Designing a minibinder for a Micrococcales GNAT family acetyltransferase

The surface our binder covers has an aromatic middle, with small helical residues on one side and a polar, acidic edge on the other. It belongs to an acetyltransferase (GNAT) family protein from Micrococcales.

Here is the target sequence: MAAASASDSFFMRDLARRAYAIYVERIGKEPAPMTFDYAAIAASGDALLAWSDDQLVGMLITRLEDAALHIHNLAVSPDVQDLGLGSALLIEAEQLARRAGRDELGLYTNEAMLDNLTFYRRRGYQETHRNIEDGFRRVYFIKRLEPAT

And here is the starting minibinder, 84 residues long: SPPAVEVAVEVRLTRGGRRLEPFRFRLESSNPGDAFKLLRKAHKRVYRELERQGFDAAKVEVDMDVERSPRGYPVYILRFRAEN

The predicted pose of the binder on its target:
Amino acid sequence: MAAASASDSFFMRDLARRAYAIYVERIGKEPAPMTFDYAAIAASGDALLAWSDDQLVGMLITRLEDAALHIHNLAVSPDVQDLGLGSALLIEAEQLARRAGRDELGLYTNEAMLDNLTFYRRRGYQETHRNIEDGFRRVYFIKRLEPAT
Amino acid sequence: SPPAVEVAVEVRLTRGGRRLEPFRFRLESSNPGDAFKLLRKAHKRVYRELERQGFDAAKVEVDMDVERSPRGYPVYILRFRAEN
């Protein structure tokens, strides 16, 4: 895992476009991560990147909030058959939350992204509510972290 | 060994509304599997220069096209633009 720099923004945008392309038909428009301002995100240092050689294969974008760490985006390349990379990025997010003094993570994902719903539920995330925002049907999740053992 | 992949870079800069002299460079490799390596090197080199010249990295624009060389290998064309 490596912190993003401004020079990585093109590759982050490319990854998001590849990772979310399959959902465009299901949702009827580009999911929000396909249109994020990756130049600003990369320059802010709020992203962690996973590289395989020189190919970007995963990214984690977080925002620290008053009560929780928010997972803004967790994306894995569809070209990489590494079922553990998504879990590794999520573990990294949980460790970031602990280091920042937060015992809670939050996120939302689109209701049509069924694999995402299953992925988070299997990892201890619980649905809190659903909402329609900006034309997207969102499912909200929360996880409270256990004390370190 | 002959080239098998190439990245061609053009950087156009504007300062105070005035266009500066564009700069260009090329990277190449005899290994066709090096495309991502060259692209990543090109981006790092451009952003290092832009920072040195005081441009805001969050406002840099880039486009990419792909062409074929006369010998048939891919040439990635990167066009960067920045202003301050």
């Amino acid at each position: 895992m490596a912190a993003a720099s401004a020079s990585d923004s093109f590759f982050m945008r490319d990854l998001a476009r590849r990772a979310y392309a399959i959902y465009v038909e299901r949702i009827g428009k580009e999911p929000a991560p396909m249109t994020f301002d990756y130049a600003a995100i990369a320059a802010s240092g709020d992203a962690l990147l996973a590289w395989s050689d020189d190919q970007l294969v995963g990214m984690l974008i977080t925002r620290l909030e008053d009560a929780a760490l928010h997972i803004h985006n967790l994306a894995v390349s569809p070209d990489v058959q590494d079922l553990g990379l998504g879990s590794a990025l999520l573990i990294e997010a949980e460790q970031l939350a602990r280091r920042a003094g937060r015992d809670e993570l939050g996120l939302y994902t689109n209701e049509a992204m069924l694999d995402n719903l299953t992925f988070y539920r299997r990892r201890g995330y619980q649905e809190t509510h659903r909402n329609i925002e900006d034309g997207f049907r969102r499912v909200y999740f929360i996880k409270r972290l256990e004390p370190a053992t | 060994s002959p080239p098998a992949v190439e990245v061609a870079v053009e950087v156009r800069l504007t300062r105070g509304g005035r266009r500066l002299e564009p700069f260009r460079f090329r990277l190449e490799s005899s290994n066709p599997g090096d495309a991502f390596k060259l692209l990543r090197k090109a981006h790092k080199r451009v952003y290092r220069e832009l920072e040195r010249q005081g441009f805001d990295a969050a406002k840099v624009e880039v486009d990419m096209d792909v062409e074929r060389s006369p010998r048939g290998y891919p040439v990635y064309i990167l066009r960067f633009r920045a202003e301050n």

Every structure and verdict here comes from computation, with no affinity measured.

At the start, the binder's first helix does most of the touching. Its F36 rests against target D54 and Q55, and K37 also meets D54. Binder R40 lies against target W51 and forms a salt bridge with D54. Binder L39 contacts target F11, H43 spans F10 and F11, and Y47 covers A6 and S7. From the binder's third strand, V62 and M64 reach target F10. Each design alters the parent sequence, meaning the best binder so far, and is compared with it.

Design 1. With R40→N + H43→F + K44→Q, we expect a weaker binder. It settles in a different pose: N40 only grazes target D82, L83 and G84, F43 lies against R123, and Q44 loses a faint contact with S7. Losing the salt bridge to target D54 may help unseat the helix. The parent sequence stays.

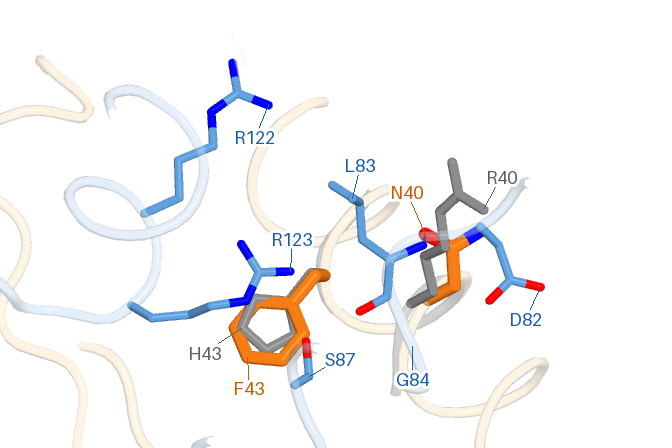
R40→N + H43→F near target D82, L83, G84 and R123, with the old binder laid onto the new pose, old side chains gray, new ones orange and target residues blue. Throughout, dashed lines are the polar contacts of just the one model drawn; the text counts only contacts that most of the models share.

Design 2. R40→K + Y47→M + V62→A is predicted to destabilize the complex greatly, and the binder has no reliable placement. Lysine keeps the charge but lacks arginine's flat guanidinium group, which may suit target W51 and D54. The other changes remove a ring beside target A6 and S7 and shorten a side chain against F10.

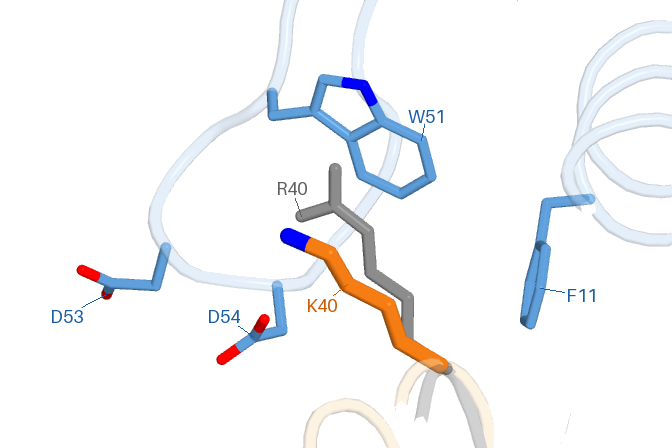
R40→K beside target W51 and D54, laid onto the earlier pose.

Design 3. A57→M + A58→F + M64→V is expected to give a much weaker binder. The two loop alanines only brush the target, at A6 and at A39, A40 and A43, and their bulkier replacements come with no dependable pose. Crowding is one possibility, and valine's shorter reach toward target F10 is another.

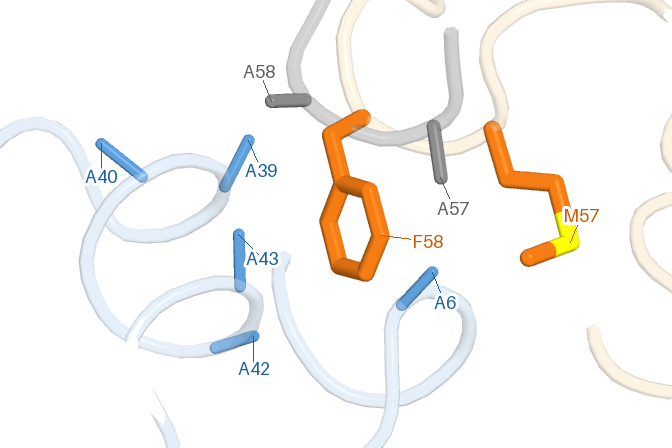
A57→M + A58→F with target A6, A39, A40 and A43.

Design 4. Next comes R40→M + Y47→S + M64→V, predicted to destabilize the complex severely. Methionine cannot form the salt bridge to target D54, while serine and valine offer less surface to A6, S7 and F10. Those losses together could explain why the binder's position becomes uncertain.

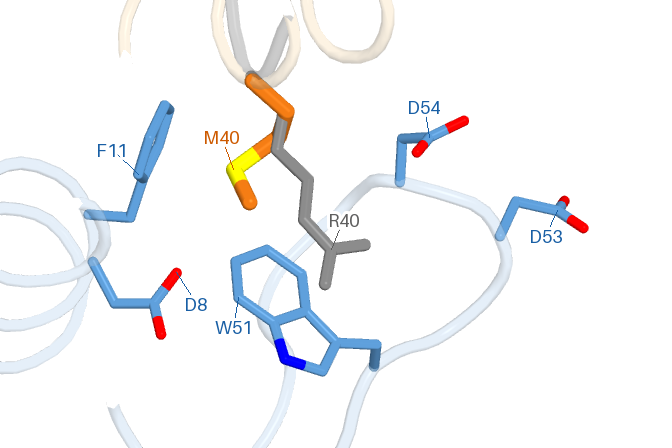
R40→M near target F11, W51 and D54, laid onto the earlier pose.

Design 5. For H43→V + Y47→H + A58→D, the expectation is a much weaker binder, with no clear docking arrangement. The changes remove a ring from target F10 and F11, shrink the ring over A6 and S7, and put a charge near the target's alanines. Any of these could contribute.

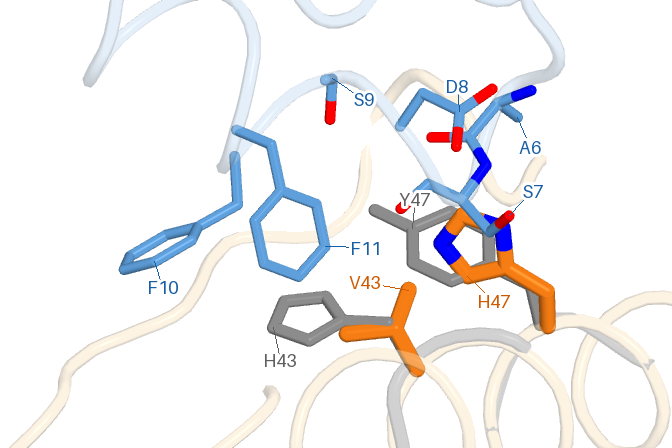
H43→V + Y47→H near target A6, S7, F10 and F11, laid onto the earlier pose.

Design 6. A57→W + A58→D + V62→I is predicted to destabilize the complex sharply. Isoleucine is a modest enlargement beside target F10, whereas tryptophan and aspartate bring bulk and charge to a loop that only skims the target. The loop may not accommodate them, though the new contacts are too uncertain to tell.

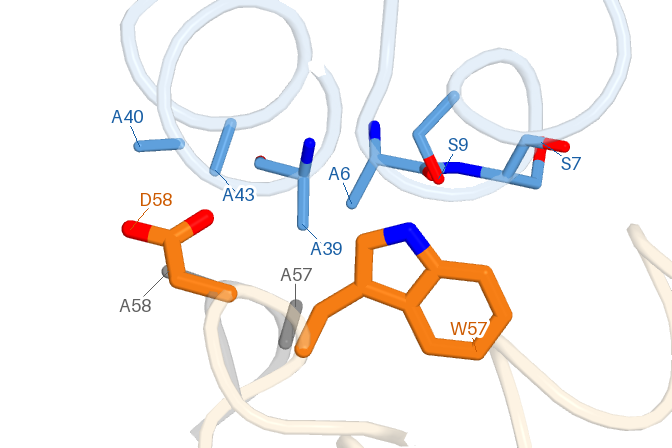
A57→W + A58→D near target A6, A39, A40 and A43, laid onto the earlier pose.

Design 7. Take L38→A + Y47→R + A58→D, which is expected to be a far weaker binder. No convincing pose emerges. Binder L38 has no lasting target contact, so trimming it might affect the binder's own fold. The other changes put charges beside small, uncharged target residues, where shedding water may be costly.

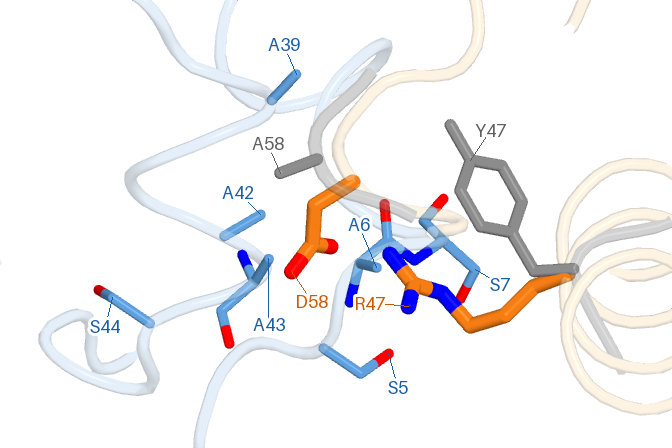
Y47→R + A58→D near target A6, S7, A39 and A43, laid onto the earlier pose.

Design 8. R40→E + Y47→F + A58→N is predicted to destabilize the complex greatly, leaving its geometry unresolved. Glutamate puts a negative charge where arginine pairs with target D54, so repulsion is a reasonable suspect. We cannot read the separate effects of the other two changes.

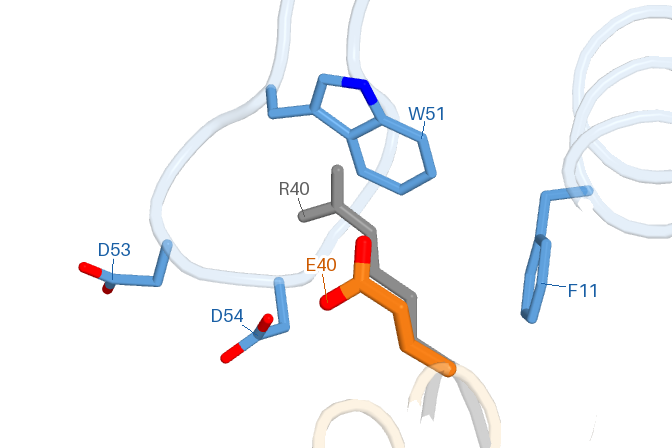
R40→E beside target W51, D53 and D54, laid onto the earlier pose.

Design 9. With F36→H + H43→A + Y47→F, we expect a stronger binder. H36 keeps the contacts with target D54 and Q55, and its polar ring may suit them better. A43 retains target F11 but gives up F10, perhaps easing crowding, while F47 covers A6 and S7 without a hydroxyl. Design 8 also contains F47, so its company matters. All three changes enter the parent sequence.

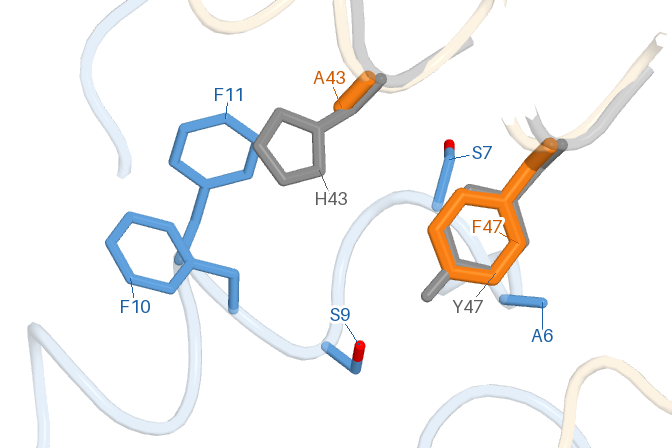
H43→A + Y47→F with target A6, S7, F10 and F11.

Design 10. K37→R + A43→V + F47→W is expected to make a much weaker binder. Yet each position keeps its target partners: D54 for R37, F11 for V43, and A6 and S7 for W47. The contacts alone do not explain the drop, although three larger side chains might strain a close fit.

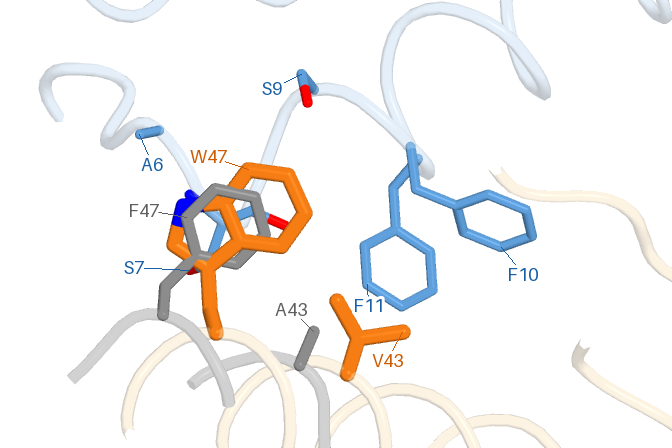
A43→V + F47→W with target A6, S7, F10 and F11.

Design 11. The combination H36→L + K44→P + A58→G is predicted to destabilize the complex severely, and the binder cannot be placed with confidence. Leucine removes polarity beside target D54 and Q55. Binder K44 only grazes target S7, but proline there could disrupt the main binding helix, and glycine may loosen the loop.

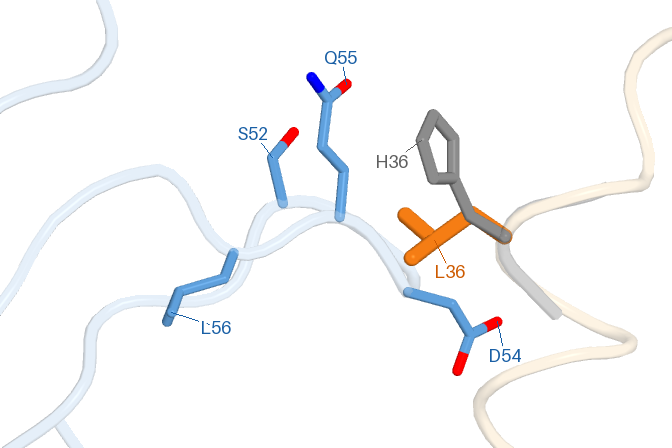
H36→L beside target D54 and Q55, laid onto the earlier pose.

Design 12. From H36→K + K37→R + L39→V, we expect a far weaker binder. Extra positive charge near target D54 sounds attractive, but no trustworthy pose results. The histidine ring may fit that edge better than lysine, or valine may fall short of target F11, which leucine reaches.

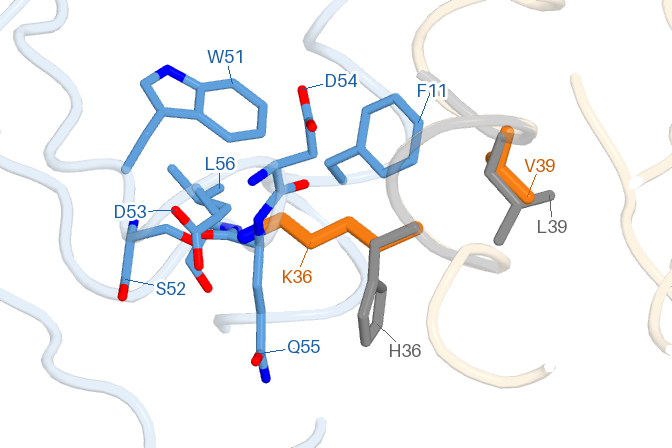
H36→K + L39→V near target F11, D54 and Q55, laid onto the earlier pose.

Design 13. R12→T + A57→P + M64→K is predicted to stabilize the complex. Where A57 brushes target A6 and A39, P57 sits against A6 and may stiffen the loop. K64 keeps methionine's contact with target F10, plausibly through its long hydrocarbon stem. Position 12, on the first strand, has no persistent target contact either way. The parent sequence takes all three changes.

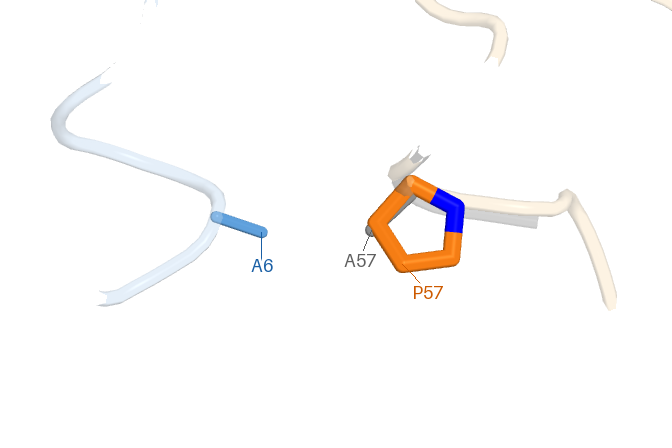
A57→P beside target A6.

Design 14. Now L39→F + R40→M + V62→L, expected to be a much weaker binder. The pose shifts, with position 39 moving from target F11 to F10. M40 keeps F11 but trades W51 and the D54 salt bridge for D14 and Q55. L62 still meets F10 but loses a backbone hydrogen bond to target R13. The arginine may be helping to hold the helix in register.

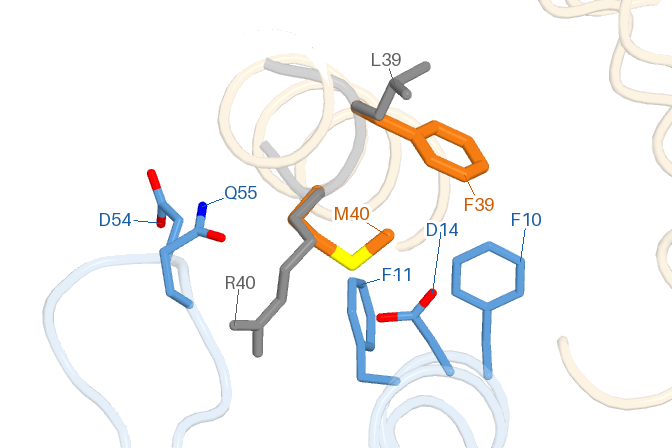
L39→F + R40→M near target F10, F11, D14 and Q55, with the old binder laid onto the new pose.

Design 15. K37→F + L39→I + R40→Q is predicted to destabilize the complex greatly. In an altered pose, F37 leaves target D54 for Q55, making a backbone hydrogen bond, and Q40 hydrogen bonds to Q55 and the backbone of L56. I39 leaves target F11 and scarcely reaches F10. The new bonds apparently cannot repay the lost salt bridge and packing.

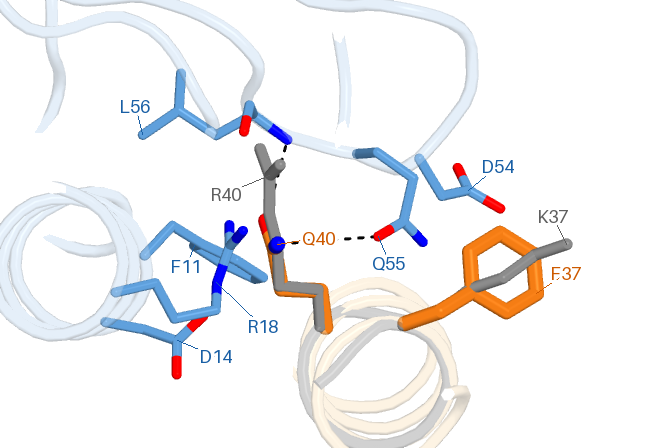
K37→F + R40→Q near target D54, Q55 and L56, with the old binder laid onto the new pose.

Design 16. With K37→R + L39→G + A43→K, the design is expected to be a far weaker binder, and its placement is unclear. Both 39 and 43 face target F11 in the parent sequence. Glycine removes one hydrophobic side chain and may soften the helix, while lysine adds length and charge where alanine fits.

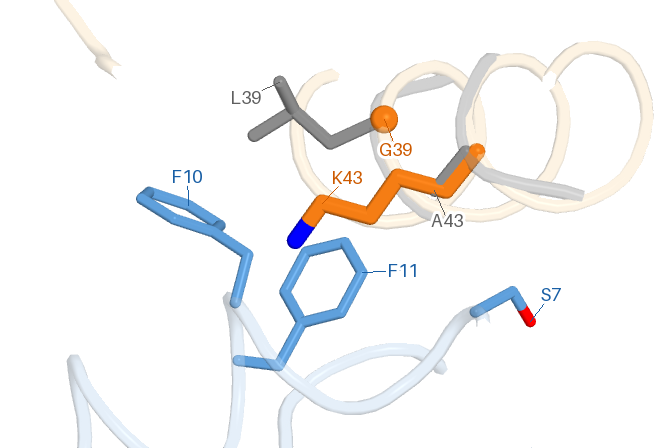
L39→G + A43→K near target S7, F10 and F11, laid onto the earlier pose.

Design 17. R45→Q + V46→A + K59→R is expected to yield a stronger binder. Neither the two helix positions nor the loop position holds a consistent target contact, before or after, so contacts do not explain the gain. An indirect effect is possible, since alanine favors helices more than valine does. These changes join the parent sequence.

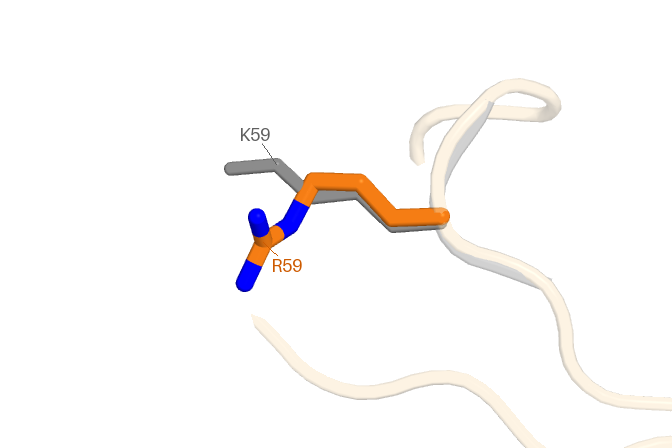
K59→R, with no target residue close enough to be drawn.

Design 18. L13→P + P70→A + R71→A is predicted to destabilize the complex. None of these positions steadily touches the target in either version, although elsewhere binder D63 gains a salt bridge with target R13. Proline in the first strand, or the altered loop, may disturb the fold enough to outweigh it. We keep the parent sequence.

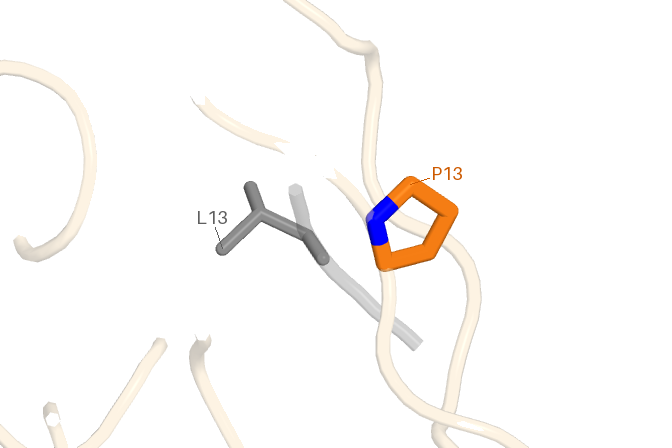
L13→P, with no target residue close enough to be drawn.

The best overall is design 17, which carries forward the changes from designs 9 and 13. Its interface is confidently predicted, and it is expected to be a much stronger binder than the start.

Here is its sequence: SPPAVEVAVEVTLTRGGRRLEPFRFRLESSNPGDAHKLLRKAAKQAFRELERQGFDPARVEVDKDVERSPRGYPVYILRFRAEN

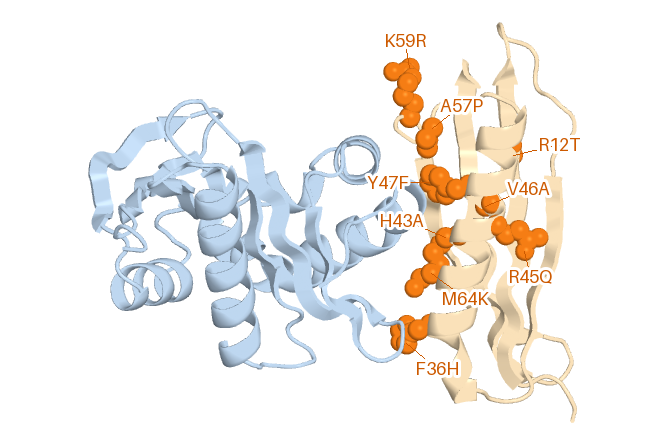
The whole final complex, with the target pale blue, the binder pale orange and side chains that differ from the start as orange spheres.

So what does this target want? Every design makes three changes together, so preferences at single positions remain inferences. At the acidic edge, the predictions favor a polar ring at binder position 36, lysine at 37, and arginine at 40, which lies against target F11 and W51 while pairing with D54. In the aromatic middle, they favor leucine at 39 and a small alanine at 43 against target F11, with valine at 62 and a long side chain such as lysine at 64 against F10. Over target A6, they favor phenylalanine at 47, which also covers S7, and proline at 57.

The predictions argue against replacing binder R40, L39 or V62, even with close relatives, and every design that replaces K37 or A58 also loses ground. They likewise discourage bulk at 43, large side chains at 57 and 58, and proline within the binding helix or first strand. Above all, they favor keeping the salt bridge and the aromatic packing together in one pose.